# Fitting an antibody to a GAF domain

The binder covers a long, largely polar loop and the edges of nearby helices on its target, a GAF domain-containing protein from Cyanophyceae.

Target sequence: MQLPAALETVFADNSEPDAIFQALLPALCNELQTDRCFLYLRNPHNQKGKVAYCWRRSAEIPDVTDSEWSKEPESLAAEDPLFSAALQAKPSVYVEDVETANPEVVNLAFERKHFGHRALIHAHLCEDDLLWGILQPCIFGKPRAWSESDRAIITELEQRLTPLAITYVKTVGM

Starting antibody Fv: VH: QVQLQQSDAELVKPGASVKISCKASGYTFTHHDIHWAKQKPEQGLEWIGYIKPSNGNTKYNEKFKGKATLTADKSSSTAYMQLNSLTSEDSAVYFCKRENEDHWGQGTTLTVSS VL: DIQMTQSPASLSVSVGETVTITCRASENIFYKAAWYQQKQGKSPQLLVYAADNLADGVPSRFSGSGSGTQYSLKINSLQSEDFGSYYCQHRYGGTGTFGGGTRLEIK

A model of the two together, with the target as the first chain:
């Protein structure tokens, strides 16, 4: 499947993972009309992770970028069902509204406390049942019905970004 | 053995500028961000900002925007911090530090005196 | 920027005692707390990262804990080499603000 032209240009103009990740997030937010997108990257073999990239539409939106790689808390999967699903290499989760979502899928208190978003995509970058990253575009203040076009873009990005995430983590996140 | 070697102490006059260097060895320079911190005598540490050597991107503590400029030279594996319009309030020890694992430079003492 | 409020500013204690130093973040830092020891004339040395992980080579008498906005460093059975200054730092939101420090002095 072909991405929208603006996103194809990101991959055409850049070859290094760092350059692609930097250019992708604002381009994706423009394409999806979302307010923030971040890229969480992790090494599944030592459980160290980092929100390595974050783009936000305005300064009022929290910048959730981490300044260091850190071991994921043992309790995180129990507190965050979205993260638990990602660790199990389950399909990506499309959350129209954290306030009305199934509590088995979304912990509302956790999402309010740590991210503040109202709607999100929890896109899983997995290979061989191992989670290497999570791409997370989101919207503040209102719910969002994620269209088939939105889902198609994310599905293609999962395929393209996963090998780049693996390369990046093996180079920088060890 | 990761090492960050900083430039020697500086004695400068008010109004001048200074450029402090931080030369990295023992790892691939472009793989990790370089952070900078300020410590005045008998006071705590203040985070100044970081630079990503791979592409030159920076982030600054708002307090240091306009005061500090961070750069990196890939060919010499060296990060730099320039401090402008120096006053006595800039007299401090300045440290560079690599992200991921805790590797600090030895510190550079800056004295701003008439 | 996220502020880190560290207390106490100083402690006077004896070898063998147990101390706790606390740090409060102005907003949730999601376990991204670090603790440093600094001896006079030296660069800081990392003790704890991610709230409760000991850095390599750090004695087990040191421990970190906390979540949300509240974090602590505990030193059990103080040794003479443990006197010095201690700083908390957050590593969240793309910045790295430090607490004001705690000077740990021999009584």
């Amino acid at each position: 499947m072909q991405l929208p032209a603006a996103l194809e240009t990101v991959f055409a103009d850049n070859s290094e993972p760092d350059a692609i990740f930097q250019a992708l997030l604002p381009a994706l937010c423009n394409e999806l009309q979302t307010d923030r997108c971040f890229l969480y990257l992790r090494n599944p073999h030592n459980q160290k992770g980092k929100v390595a990239y974050c783009w936000r539409r305005s300064a009022e939106i929290p910048d959730v970028t981490d300044s260091e790689w850190s071991k994921e808390p043992e309790s995180l999967a129990a507190e965050d069902p979205l993260f638990s699903a990602a660790l199990q290499a389950k399909p990506s989760v499309y959350v129209e509204d954290v306030e009305t979502a199934n509590p088995e899928v979304v912990n509302l208190a956790f999402e309010r406390k740590h991210f503040g978003h109202r709607a999100l995509i929890h896109a899983h970058l997995c290979e061989d049942d191992l989670l290497w990253g999570i791409l997370q575009p989101c919207i503040f203040g209102k719910p969002r019905a994620w269209s088939e076009s939105d889902r198609a873009i994310i599905t293609e990005l999962e395929q393209r970004l996963t090998p780049l995430a693996i390369t990046y983590v093996k180079t920088v996140g060890m | 053995q990761v090492q960050l070697q900083q430039s020697d102490a500086e004695l400068v006059k008010p109004g001048a500028s200074v450029k402090i260097s931080c030369k990295a060895s023992g790892y691939t320079f472009t793989h990790h961000d370089i952070h900078w911190a300020k410590q005045k005598p008998e006071q705590g540490l203040e985070w100044i900002g970081y630079i990503k050597p791979s592409n030159g991107n920076t982030k600054y503590n708002e307090k240091f925007k306009g005061k500090a400029t961070l750069t990196a030279d890939k060919s010499s594996s060296t990060a730099y911090m320039q401090l402008n319009s120096l006053t006595s309030e800039d007299s401090a020890v300045y440290f560079c530090k690599r992200e991921n694992e805790d590797h600090w430079g030895q510190g550079t003492t800056l004295t701003v005196s008439s | 920027d996220i502020q880190m409020t560290q207390s106490p500013a100083s402690l006077s204690v004896s070898v063998g005692e147990t101390v706790t130093i606390t740090c409060r973040a102005s907003e949730n830092i999601f376990y991204k707390a670090a603790w440093y020891q600094q001896k006079q004339g030296k660069s800081p040395q990392l003790l704890v990262y991610a709230a409760d992980n000991l850095a390599d080579g750090v004695p087990s008498r040191f421990s970190g804990s906390g979540s949300g906005t509240q974090y602590s460093l505990k030193i059990n059975s103080l040794q003479s080499e443990d006197f010095g200054s201690y700083y908390c730092q957050h590593r969240y939101g793309g910045t790295g603000t430090f607490g004001g420090g705690t000077r740990l002095e021999i009584k």

All structures and outcomes here are computed predictions, untested by experiment. Binder residues are marked heavy or light and numbered sequentially along each chain. Each variant is built on and compared with the working design, the best one so far.

## 1. Heavy Lys52 to Arg, light Gly94 to Gln

Problem: Heavy Lys52 grazes target Asp18, and light Gly94 hydrogen-bonds to target Thr65, backbone to backbone. What do larger side chains do?

Solution: Predicted binding is far weaker, and the binder cannot be placed reliably. Glutamine may disturb the backbone pairing, though either substitution could be responsible.

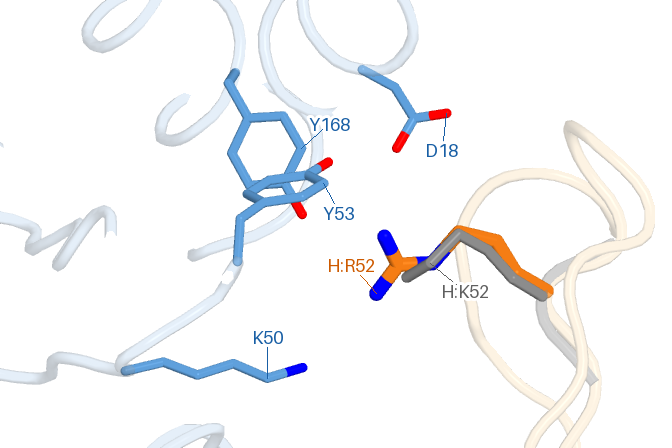
Heavy Lys52 (gray) to Arg (orange), overlaid on the earlier pose near target Asp18, Lys50 and Tyr53 (blue). The close-ups each come from a single predicted structure, whose polar contacts are dashed; the discussion ignores those that don't recur across predictions.

## 2. Light Lys32 to Arg, light Gly94 to Gln

Problem: Light Lys32 forms a salt bridge with target Asp66, while light Gly94 pairs with target Thr65. How does this combination fare?

Solution: It is predicted to destabilize the complex greatly, leaving no dependable structure. Arginine keeps the charge, so suspicion falls on its shape or on the recurring glutamine.

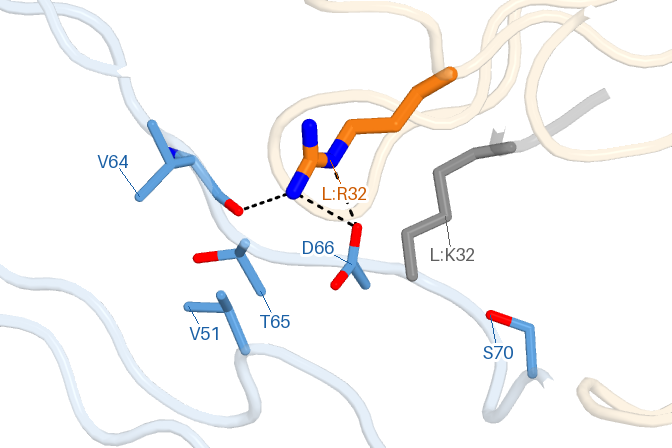
Light Lys32 to Arg, with target Val64, Thr65 and Asp66.

## 3. Light Lys32 to Glu, light Ala50 to Trp

Problem: Light Lys32 lies against target Asp66, and light Ala50 brushes target Ser70 and Lys71. What follows from reversed charge and added bulk?

Solution: The variant is expected to be a much weaker binder. Its placement is uncertain, but glutamate probably repels target Asp66, and tryptophan may crowd the loop.

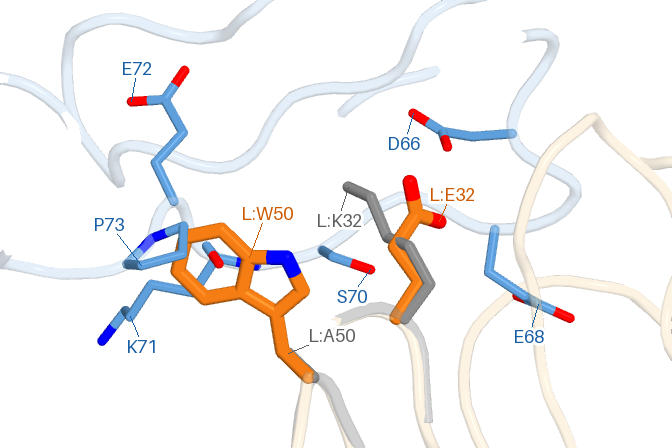
Light Lys32 to Glu and Ala50 to Trp, overlaid on the earlier pose near target Asp66, Ser70 and Lys71.

## 4. Heavy His32 to Phe, light Phe30 to Asp

Problem: Heavy His32 skims target Val172, while light Phe30 rests against target Leu76, Phe110 and His114. What happens when one site gains a phenylalanine and the other loses one?

Solution: The predicted effect is negative. Heavy Phe32 settles against target Val172, and light Asp30 hydrogen-bonds to target His114. Target Glu68 gains a salt bridge with light Arg91 but loses its bond to the heavy Asn100 backbone. The lost hydrophobic packing may outweigh the gains.

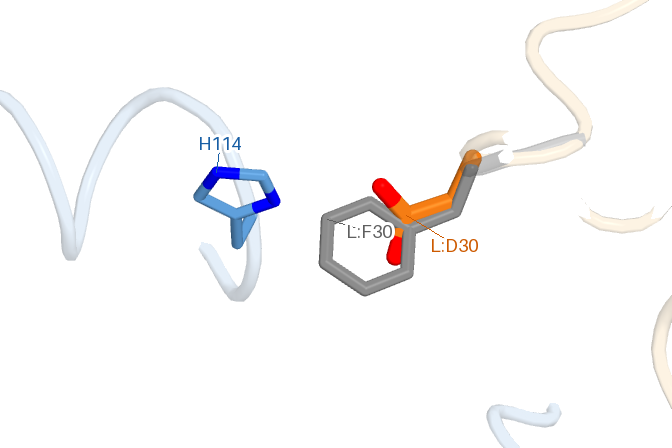
Light Phe30 to Asp beside target His114, with the old binder overlaid on the new pose.

## 5. Light Tyr92 to Leu, light Gly93 to Pro

Problem: Light Tyr92 lies loosely along target Val64 through Ser67 and His114, and light Gly93 pairs with the target Thr65 backbone. How does this loop, CDR-L3, respond?

Solution: The pair is predicted to impair binding severely, and no trustworthy arrangement emerges. Proline restricts the backbone and lacks an amide hydrogen, which could spoil the pairing.

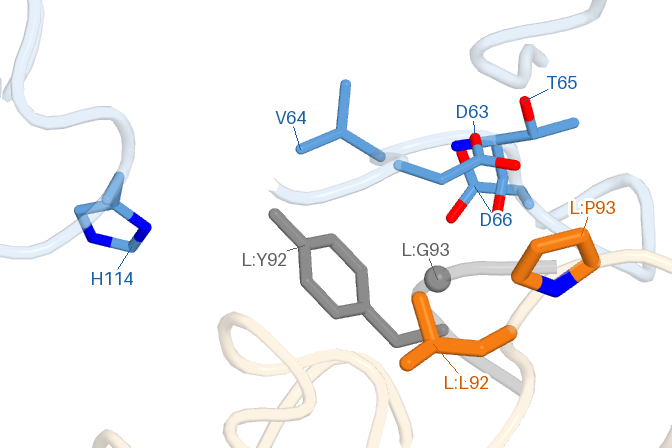
Light Tyr92 to Leu and Gly93 to Pro, with target Asp63 through Asp66.

## 6. Light Arg91 to Tyr, light Gly93 to Arg

Problem: Light Arg91 bonds through its backbone to target Ser67 and leans on target Glu68, while light Gly93 pairs with target Thr65. What does relocating the arginine do?

Solution: Predicted binding is much weaker, with the new contacts unresolved. Lost positive charge near target Glu68 and crowding at Thr65 are both plausible causes.

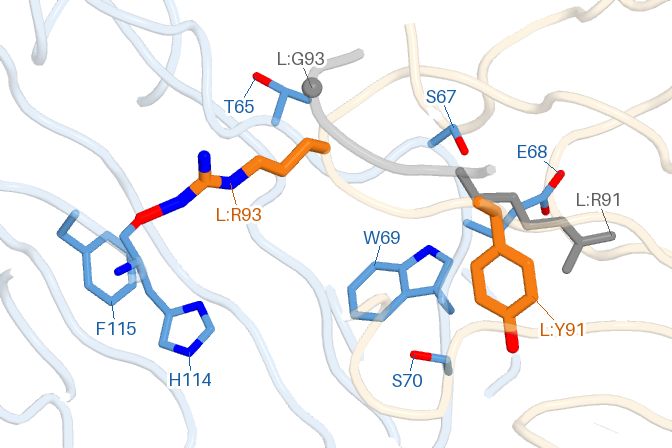
Light Arg91 to Tyr and Gly93 to Arg, with target Thr65, Ser67 and Glu68.

## 7. Light Lys32 to Glu, light Gly94 to Ser

Problem: Light Lys32 bridges to target Asp66, and light Gly94 bonds to target Thr65. What if charge reversal accompanies a small polar side chain?

Solution: The predicted effect is strongly negative, and the binding geometry is uncertain. Charge repulsion could suffice, so serine cannot be judged separately.

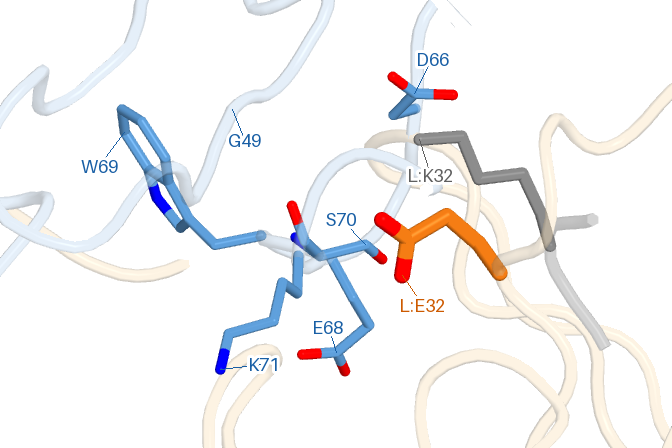
Light Lys32 to Glu, overlaid on the earlier pose near target Asp66, Glu68 and Ser70.

## 8. Light Arg91 to Phe, light Gly94 to Leu

Problem: Light Arg91 and Gly94 pair with the backbone of target Ser67 and Thr65, respectively. How do hydrophobic replacements fare?

Solution: They are predicted to destabilize the complex severely. No reliable structure results, but bulky nonpolar groups probably suit this polar stretch poorly.

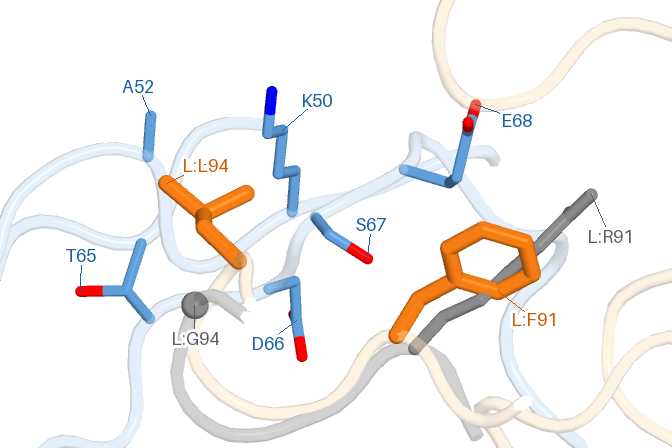
Light Arg91 to Phe and Gly94 to Leu, overlaid on the earlier pose near target Thr65 through Glu68.

## 9. Light Ile29 to Val, light Asn53 to Ser

Problem: Light Ile29 makes no lasting contact with the target, and light Asn53 just reaches target Lys71. What does trimming both do?

Solution: Predicted binding is stronger, and this becomes the working design. Light Val29 stays off the target, light Ser53 grazes target Pro73, and light Lys32 gains a hydrogen bond to the target Val64 backbone. A subtle resettling of CDR-L1 may explain the gain.

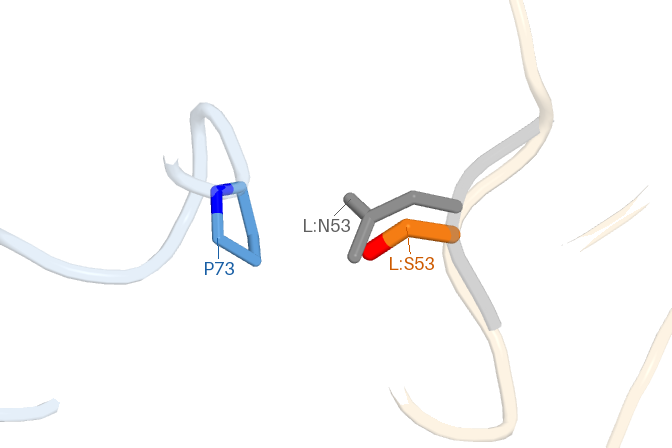
Light Asn53 to Ser beside target Pro73, with the old binder overlaid on the new pose.

## 10. Heavy His35 to Arg, light Arg91 to Asn

Problem: Heavy His35 brushes target Ser67 and Glu68, which light Arg91 contacts closely. What if the heavy chain supplies the arginine?

Solution: This variant is expected to be a far weaker binder. Heavy Arg35 hydrogen-bonds to the target Ser67 backbone, but light Asn91 merely rests against that serine. The new bond apparently cannot replace the original pairing and the contact with target Glu68.

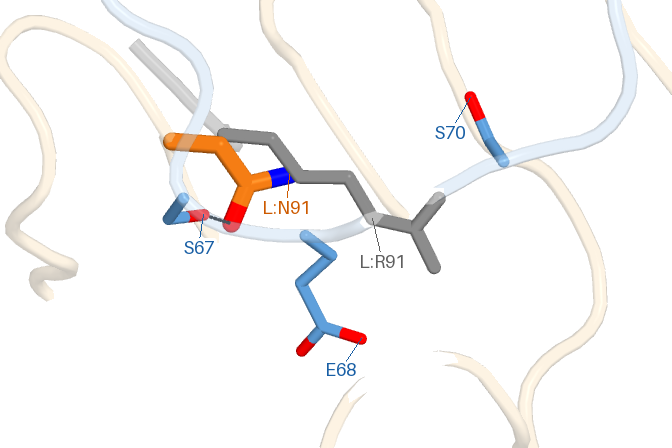
Light Arg91 to Asn, with target Ser67, Glu68 and Ser70.

## 11. Heavy Asn100 to Val, light Tyr92 to Arg

Problem: In the working design, heavy Asn100 hydrogen-bonds to target Lys48, and light Tyr92 lies against target Asp63 and bonds to its backbone. What do valine and arginine bring?

Solution: They are predicted to impair binding greatly. Heavy Val100 trades its bond for packing against target Trp69. Light Arg92 keeps the backbone bond but sits near target Arg56. Repulsion there may contribute, despite a new salt bridge from light Arg91 to target Glu68.

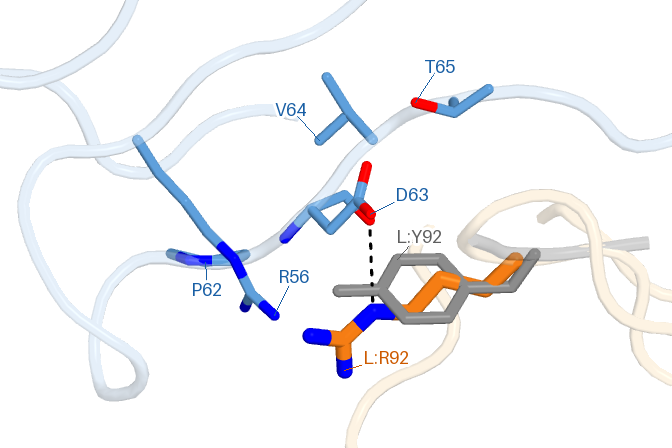
Light Tyr92 to Arg, with target Arg56 and Asp63.

## 12. Heavy Lys97 to Arg, light Arg91 to Tyr

Problem: Heavy Lys97 forms a salt bridge with target Glu68, and light Arg91 contacts target Ser67 and Glu68. What comes of changing both?

Solution: The predicted effect is strongly negative. The bridge survives, and light Tyr91 keeps the backbone pairing with target Ser67 while touching Glu68 and Ser70. However, light Lys32 and Tyr49 lose their bonds to the backbone of target Val64 and Lys71, suggesting that the ring unsettles its neighbors.

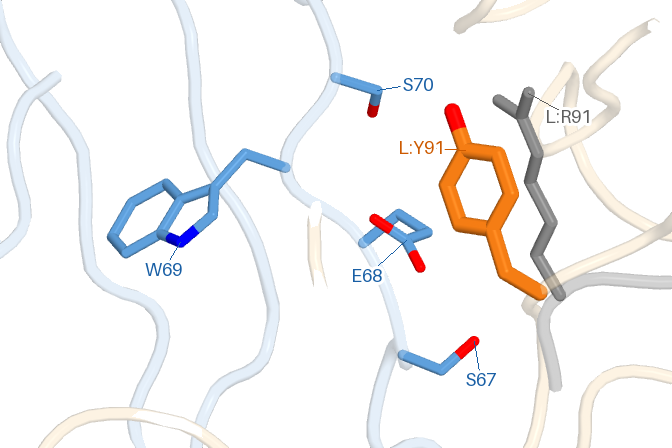
Light Arg91 to Tyr, with target Ser67 through Ser70.

## 13. Light Arg91 to Leu, light Gly94 to Ile

Problem: Light Arg91 and Gly94 hold the backbone of target Ser67 and Thr65. How do branched aliphatic side chains compare?

Solution: Predicted binding is far weaker, and the binder finds no convincing position. Lost charge and reduced backbone freedom are likely contributors.

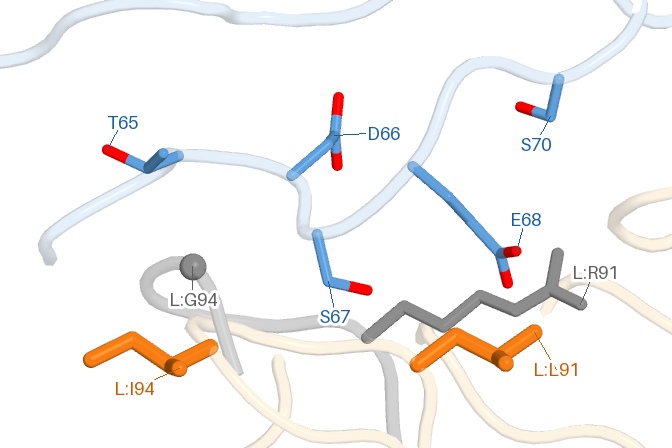
Light Arg91 to Leu and Gly94 to Ile, with target Thr65 through Glu68.

## 14. Heavy His31 to Gly, light Gly96 to Thr

Problem: Heavy His31 rests on target Thr171, while light Gly96 has no consistent partner. What results from removing one side chain and adding another?

Solution: The pair is predicted to stabilize the complex and is carried forward. Heavy Gly31 skims target Thr171 through Gly173, and light Thr96 just reaches target Ser67. These faint contacts do not explain the gain.

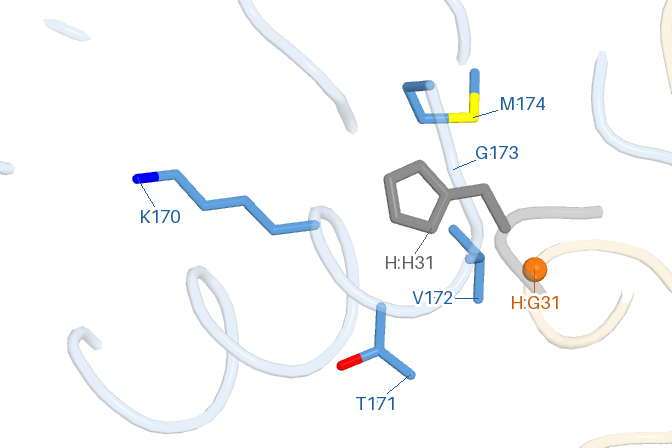
Heavy His31 to Gly, with target Thr171, Val172 and Gly173.

## 15. Heavy His32 to Ala, heavy Asn100 to Gly

Problem: Heavy His32 now bonds to the target Val172 backbone and touches Met174. Heavy Asn100 lies against target Lys48, Trp69 and Met174, bonding to Lys48 and, through its backbone, Glu68. What does shrinking both do?

Solution: The variant is expected to be a stronger binder and becomes the working design. Heavy Ala32 grazes target Met174, and heavy Gly100 retains only the backbone bond to target Glu68. Lost contacts cannot explain this, though smaller residues may leave the target's C-terminus more room.

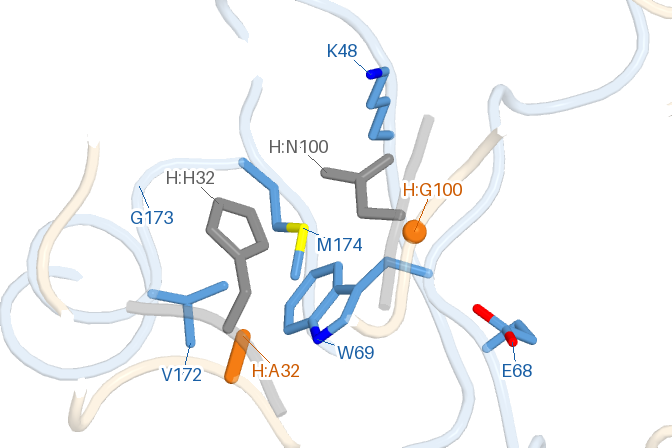
Heavy His32 to Ala and Asn100 to Gly, with target Lys48, Glu68 and Met174.

## 16. Heavy Gly100 to Lys, light Gly94 to Val

Problem: Heavy Gly100 and light Gly94 bond through their backbones to target Glu68 and Thr65, respectively. What if both gain side chains?

Solution: Predicted binding is much weaker. Heavy Lys100 bonds to the target Gly173 backbone and lies along Gly173 and Met174, while light Val94 only brushes target Thr65 and Ser67. Target Ser67 gains bonds to light Arg91 and Gly93 but loses that to light Thr95, suggesting that CDR-L3 slips out of register.

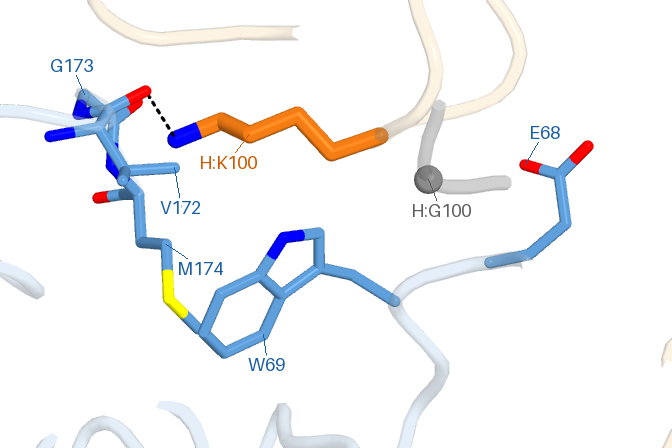
Heavy Gly100 to Lys, with target Glu68, Gly173 and Met174.

## 17. Light Tyr49 to Arg, light Tyr92 to Ala

Problem: Light Tyr49, a framework residue, covers target Ser70 and Lys71 and bonds to the latter's backbone. Light Tyr92 similarly holds target Asp63. What does replacing both rings do?

Solution: It is predicted to impair binding severely. Light Arg49 still touches target Lys71, and light Ala92 scarcely reaches target Thr65. Losing the tyrosines' combined packing and hydrogen bonding is the likely cause.

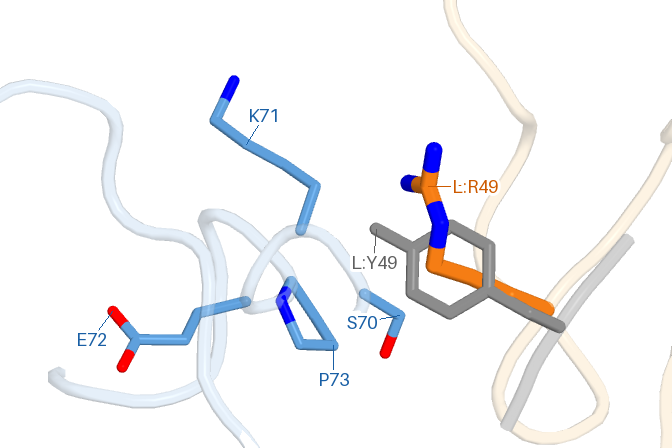
Light Tyr49 to Arg, with target Ser70 through Pro73.

## What the predictions favor

The best design is variant 15, expected to be a far stronger binder than the start. It carries heavy His31 to Gly, His32 to Ala and Asn100 to Gly, with light Ile29 to Val, Asn53 to Ser and Gly96 to Thr.

Final sequence: VH: QVQLQQSDAELVKPGASVKISCKASGYTFTGADIHWAKQKPEQGLEWIGYIKPSNGNTKYNEKFKGKATLTADKSSSTAYMQLNSLTSEDSAVYFCKREGEDHWGQGTTLTVSS VL: DIQMTQSPASLSVSVGETVTITCRASENVFYKAAWYQQKQGKSPQLLVYAADSLADGVPSRFSGSGSGTQYSLKINSLQSEDFGSYYCQHRYGGTTTFGGGTRLEIK

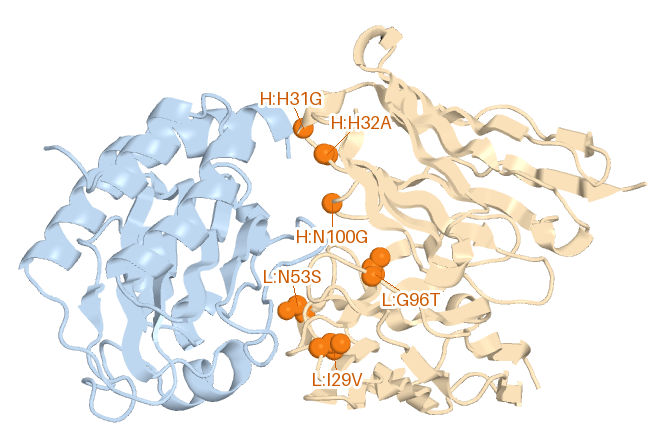
The final complex, with the target pale blue, the binder pale orange and side chains differing from the start as orange spheres.

The predictions favor an intact backbone pairing between CDR-L3 and target Thr65 and Ser67, made by light Arg91, Gly93 and Gly94 with support from light Thr95. Complementary charges surround it: light Lys32 meets target Asp66, heavy Lys97 meets target Glu68, and heavy Glu99 meets target Lys50. Aromatics line the flanks, with light Phe30 on target Pro62, light Tyr31 on target Lys113 and His114, and light Tyr49 and Tyr92 bonding to the target backbone.

Substitutions come in pairs, so individual effects remain inferences. Predicted gains mostly accompany smaller side chains outside the central pairing, notably heavy positions 31, 32 and 100 near the target's C-terminus. The predictions argue against replacing light Arg91, Gly93 or Gly94, stripping the contacting aromatics, or placing like charges beside target Asp66 or Arg56.